Q: What are the target and the starting design, and how do they fit together?

The target, immunity protein Imm1 from Nocardioides: MLGVLVAAAMTAGITDDGADGLPELSEAQISAAREQGVIIEVDHDRGPVDEAMAARLLAAAHVRGDPKRHQVLAVSRGAFRYAQDEDAARSDDAWLVAVSNVAAICFGGDLCPHPPDLGTEVVALTADTLDPIGDYWVFPSSD

The starting design, a 63-residue minibinder: SELEEYVEEAVKEFIKYLKEEGIKRDLSLKAIKRTLRRKLRVALRKSKKGKILYPHPNPYAIR

Structure prediction before any mutation:
Amino acid sequence: MLGVLVAAAMTAGITDDGADGLPELSEAQISAAREQGVIIEVDHDRGPVDEAMAARLLAAAHVRGDPKRHQVLAVSRGAFRYAQDEDAARSDDAWLVAVSNVAAICFGGDLCPHPPDLGTEVVALTADTLDPIGDYWVFPSSD
Amino acid sequence: SELEEYVEEAVKEFIKYLKEEGIKRDLSLKAIKRTLRRKLRVALRKSKKGKILYPHPNPYAIR
Repeated sequence: MLGVLVAAAMTAGITDDGADGLPELSEAQISAAREQGVIIEVDHDRGPVDEAMAARLLAAAHVRGDPKRHQVLAVSRGAFRYAQDEDAARSDDAWLVAVSNVAAICFGGDLCPHPPDLGTEVVALTADTLDPIGDYWVFPSSD
Repeated sequence: SELEEYVEEAVKEFIKYLKEEGIKRDLSLKAIKRTLRRKLRVALRKSKKGKILYPHPNPYAIR
């Protein structure tokens, strides 16, 4: 009967945290971009980003809310642009950083939640200068 | 249009937010409006009855 290597499965799934760094953007995070006219082309040859680099990217992203709650979920490297906006900034080589627990801005006066809703923001940063050039919100699924 | 009415109000609220937060960026009104229109179109479409989802225009990412 089977040669089930439980250790292999556990090694593949659980210990790659500190050694391998952060995952790339999920397909859901990339799909959210298309709904907002954002085009992302991920360069999969860059390898994972460690915690030190993730902290630098988070600081450069200037996301809103409580910094102690912000968490980098994923980092990708690649191209970023707005599909139908010729005058907007773009980059062929950007960091794409997904950050959770970002505080939303509400434009609706008394209808706004207090405290603000939290969500996930993806920020594009130029790879050479870490300058933010664009972003998009990953809206929660409304299942 | 209804979207443009929301955009004009959002621009005013966003400029107020920048001042209240002390954010000192040289942002053109054109870039702000373009960004807010794009983001509001999506956010308003995804808002549910009784819960409004806002686009959160990161002021440092407007270019």

A: The binder uses two helices and a long C-terminal loop. Its first helix rests A10 and E13 against target F107, and Y17 against R64 and I105. The second helix forms salt bridges from R34, K39 and K46 to target D85, D135 and E35. The loop also meets F107, and hydrogen-bonds to the target's backbone at several points. All structures and binding outcomes here come from computed models, not measurements.

Q: Binder K39, in the second helix, bonds to both the carboxylate and the backbone of target D135. What does K39N do?

A: Predicted affinity is essentially unchanged, and the starting design remains the working design. The shorter, neutral asparagine finds no lasting partner, so this salt bridge seems to contribute little.

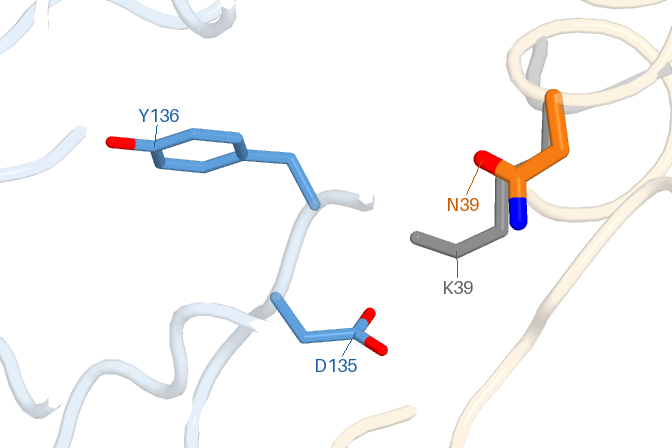
K39N beside target D135 and Y136, with the old side chain gray, the new one orange and target residues blue. Throughout, dashed lines are the polar contacts of just the one model drawn; the description keeps to bonds found in a majority of the models.

Q: Further along that helix, S47 makes no consistent contact with the target. How does S47K fare?

A: It is predicted to boost binding and becomes the working design. The lysine forms a salt bridge with target D110 and lies against L111. The binder moves, bringing its Y6 onto target G108 and D110. Lysine probably suits this spot because it offers a charged tip for the acid and a hydrocarbon stem for the leucine.

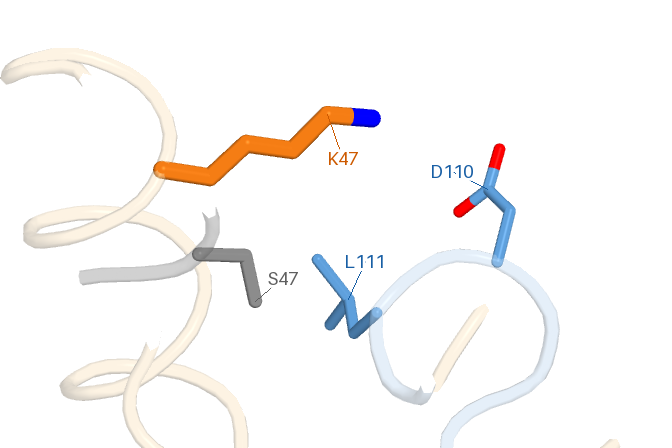
S47K with target D110 and L111, the old binder superimposed on the new pose.

Q: Binder loop residue Y54 now nestles among target C106, C112, H114, P115, P116 and F139, with a hydrogen bond to the H114 backbone. What about Y54M?

A: Predicted affinity falls sharply, so tyrosine stays. The methionine sits at target I105 and F107 instead, the binder slides, and its Y6 leaves D110. The proline-rich patch likely prefers a broad ring to a thin, flexible chain.

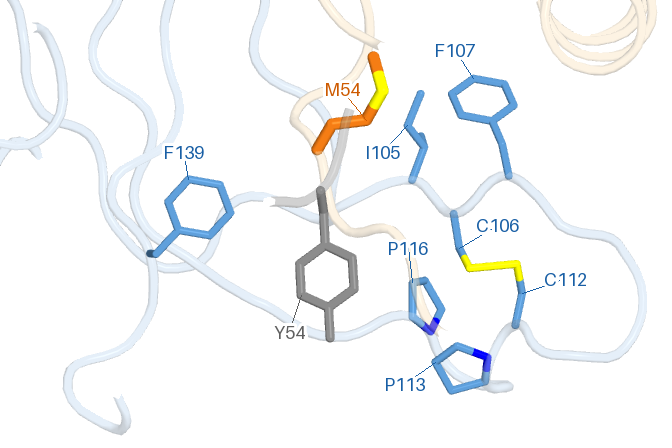
Y54M with target I105, C106, F107, P113, P116 and F139.

Q: R34, in the binder's second helix, lies against target D85 and D87. What happens with R34Q?

A: This variant is predicted to bind more weakly and is set aside. Glutamine only grazes the two aspartates, perhaps because it lacks the reach. A new salt bridge from binder K30 to target D87 does not make up the difference.

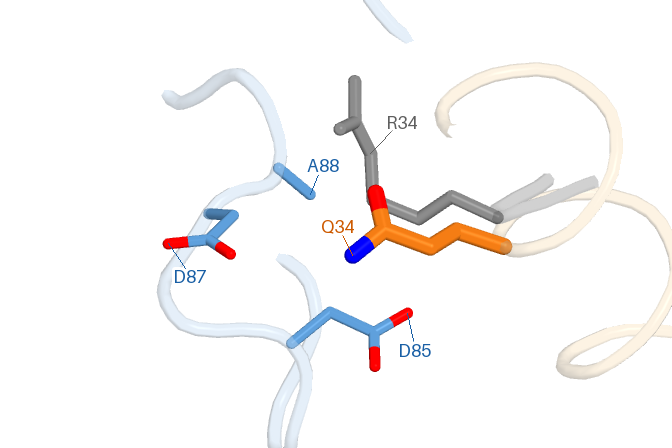
R34Q with target D85, D87 and A88.

Q: In the binder's loop, L53 touches target Q36 and F139. What does L53W bring?

A: A predicted gain, and it joins S47K in the working design. Tryptophan meets the same two residues, but its larger, flat ring plausibly covers them more fully. Binder R34 also reaches target A88.

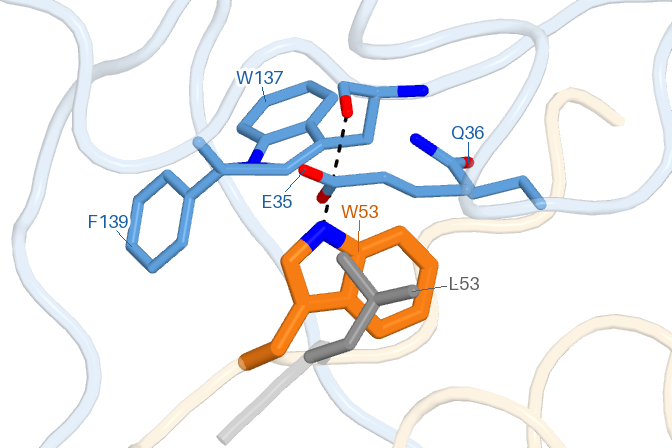
L53W with target E35, Q36, W137 and F139.

Q: L40, within the binder's second helix, just brushes target F107, G108 and L111. How does L40P do?

A: It is predicted to diminish binding greatly, and leucine is kept. Proline loses even those light contacts, the binder repositions, and its Y6 comes off target D110 and L111. Proline cannot donate a backbone hydrogen bond, so it probably distorts the helix.

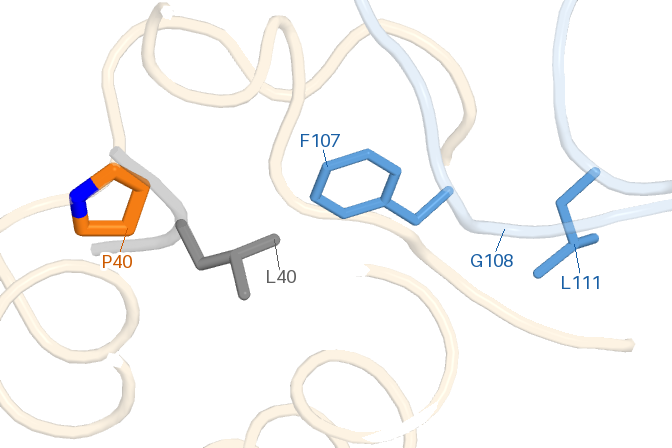
L40P with target F107, G108 and L111.

Q: Binder Y60, in the loop, leans on target H62. What is the result of Y60H?

A: Predicted affinity is much lower, so the mutation is dropped. Histidine still meets H62, while binder W53 loses target Q36. The smaller, more polar ring may be a poorer partner, but the contacts hardly explain so large an effect.

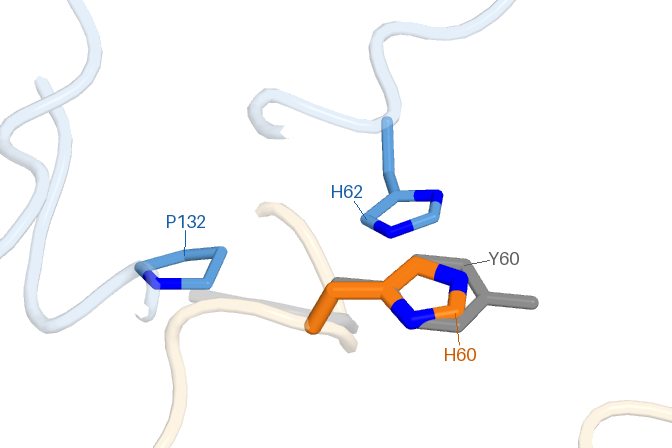
Y60H with target H62 and P132.

Q: E13, in the binder's first helix, sits against target F107. What does E13Y do?

A: It brings a large predicted loss and is not kept. Tyrosine also touches F107, but the binder settles differently, parting its Y17 from F107 and its Y6 from D110. The ring may disturb how this helix sits.

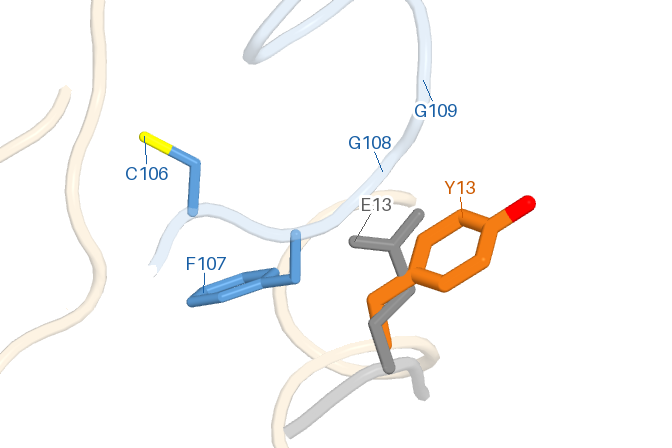
E13Y with target C106, F107, G108 and G109.

Q: Binder R34 now contacts target D85, D87 and A88. How about R34L?

A: The variant is predicted to bind far more weakly, so arginine remains. Leucine manages only a faint touch on D85, and binder W53, Y54 and P55 each lose a contact. A short, branched hydrophobe seems ill-suited to spanning this acidic loop.

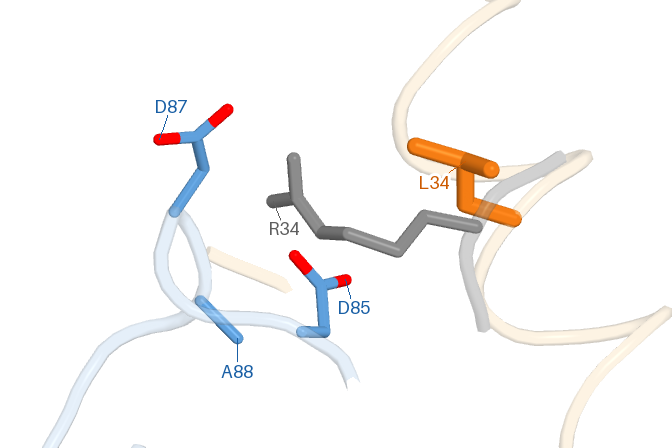
R34L with target D85, D87 and A88.

Q: Back at binder E13, beside target F107, what happens with E13I?

A: Predicted affinity falls steeply, and glutamate stays. Isoleucine keeps the F107 contact, yet binder Y6 separates from target D110 and L111. Both tyrosine and isoleucine cost Y6 its hold, suggesting that hydrophobic bulk here unsettles the first helix, though the mechanism is unclear.

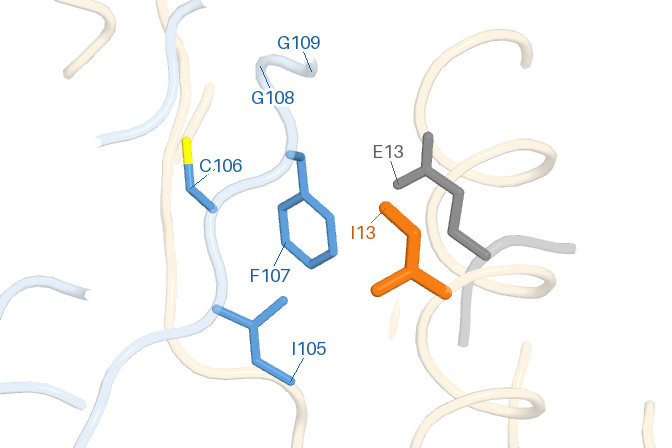
E13I with target I105, C106, F107, G108 and G109.

Q: P57, in the binder's loop, rests on target F107. What does P57V change?

A: Predicted affinity rises, and the working design becomes S47K/L53W/P57V. Valine retains the F107 contact and adds a backbone-to-backbone hydrogen bond with target I105. Unlike proline, it has an amide hydrogen to donate, which likely explains the benefit. Binder L40 and A43 also close onto target L111, and H56 onto E121.

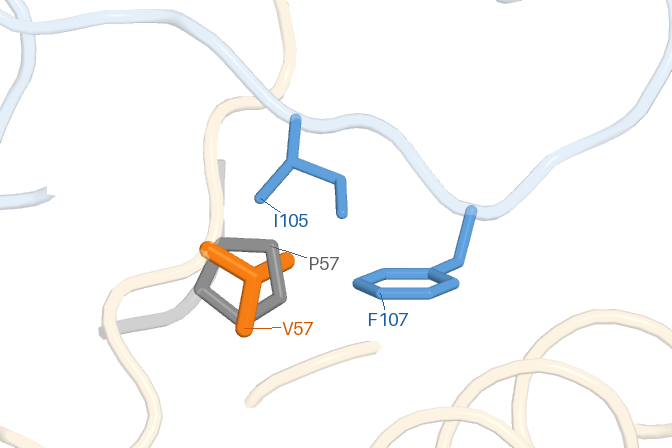
P57V with target I105 and F107.

Q: F14, in the binder's first helix, also contacts target F107. How does F14D fare?

A: It is predicted to diminish binding severely and is discarded. The binder adopts another pose, in which the aspartate forms a salt bridge with target R64. A charge is probably a poor replacement for a ring against F107, and may also weaken the binder's own core.

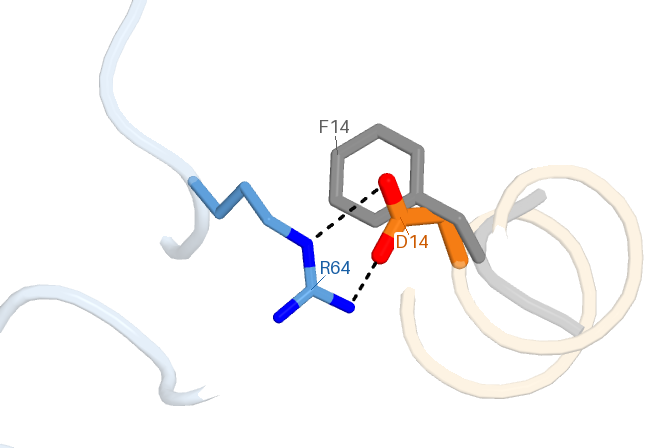
F14D with target R64, the old binder superimposed on the new pose.

Q: Binder loop residue I52 touches target P113 and F139. What about I52V?

A: Predicted affinity holds about level, and the working design keeps isoleucine. Valine, one carbon smaller, still meets P113 but no longer F139. That contact looks dispensable, perhaps because binder W53 and Y54 also cover F139.

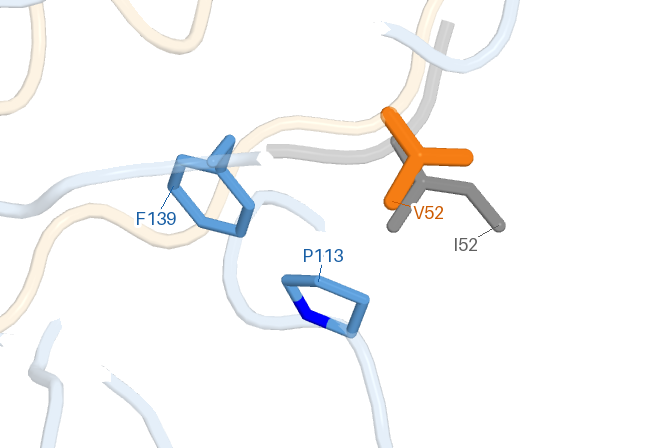
I52V with target P113 and F139.

Q: In the working design, R34 lies along target D85, D87 and A88 and forms a salt bridge with D85. What does R34M do?

A: There is little predicted change, and arginine is retained. Methionine gives up the salt bridge but still contacts all three residues. Taken with glutamine and leucine, this suggests that a long, unbranched side chain matters more than charge, although the three were made in different working designs.

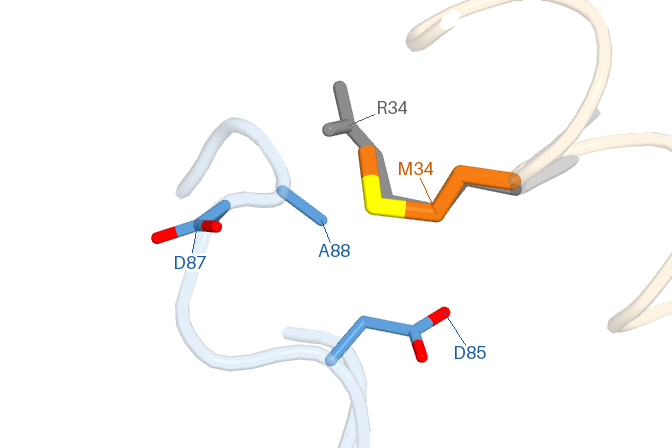
R34M with target D85, D87 and A88.

Q: R45, in the binder's second helix, hydrogen-bonds to the backbone of target E35. What is the effect of R45I?

A: Predicted binding is much the same, so the working design is unaltered. Isoleucine makes no persistent contact with the target. The lost bond probably adds little, and neighboring binder K46 already pairs with E35.

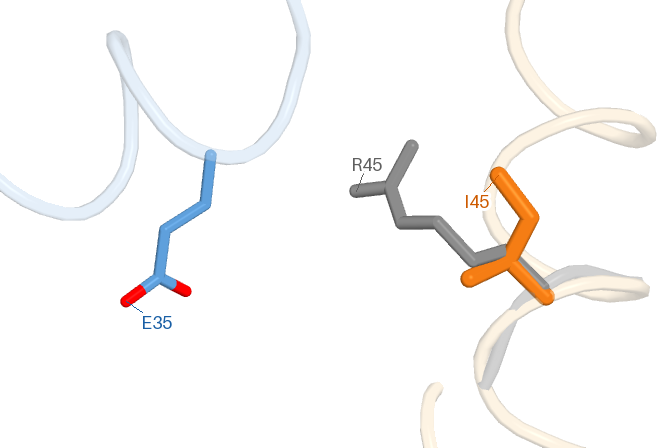
R45I with target E35.

Q: Binder W53 now spreads across target E35, Q36 and F139. What happens with W53L?

A: The predicted loss is large, and tryptophan stays. Leucine touches only F139, while binder Y6 lets go of target D110 and L40 of L111. This supports the idea that the wide ring covers more surface and helps steady the whole interface.

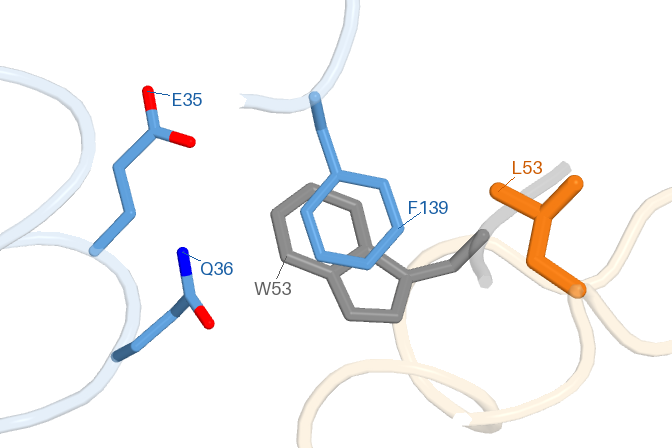
W53L with target E35, Q36 and F139.

Q: Which design comes out best overall?

A: S47K/L53W/P57V, which is predicted to bind far more tightly than the starting design, with a confidently modelled interface.

Its sequence: SELEEYVEEAVKEFIKYLKEEGIKRDLSLKAIKRTLRRKLRVALRKKKKGKIWYPHVNPYAIR

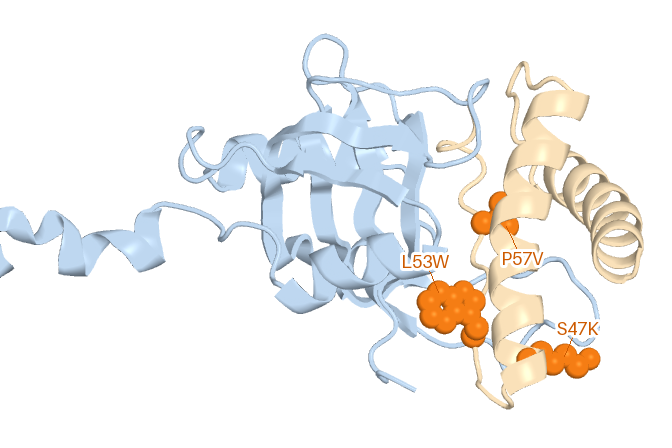
The whole final complex, with the target pale blue, the binder pale orange and the side chains that differ from the start as orange spheres.

Q: What does this target want from a binder?

A: The predictions favor hydrophobic cover for target F107, supplied by binder A10, F14, Y17 and V57, with position 57 free to make a backbone hydrogen bond to target I105. In the binder's loop they favor large aromatics: W53 over target E35, Q36 and F139, Y54 against the proline-rich patch, and Y60 beside H62.

On the helices, they favor lysine at 47 for target D110 and L111, and a long side chain, arginine or methionine, at 34 for D85, D87 and A88. Binder Y6 also meets D110 and loses that contact in several variants with lower predicted affinity, though it is never mutated itself.

Binder positions 39, 45 and 52 tolerate the substitutions tried. The predictions argue against proline at 40, aspartate at 14, tyrosine or isoleucine at 13, glutamine or leucine at 34, and smaller replacements for the aromatics at 53, 54 and 60.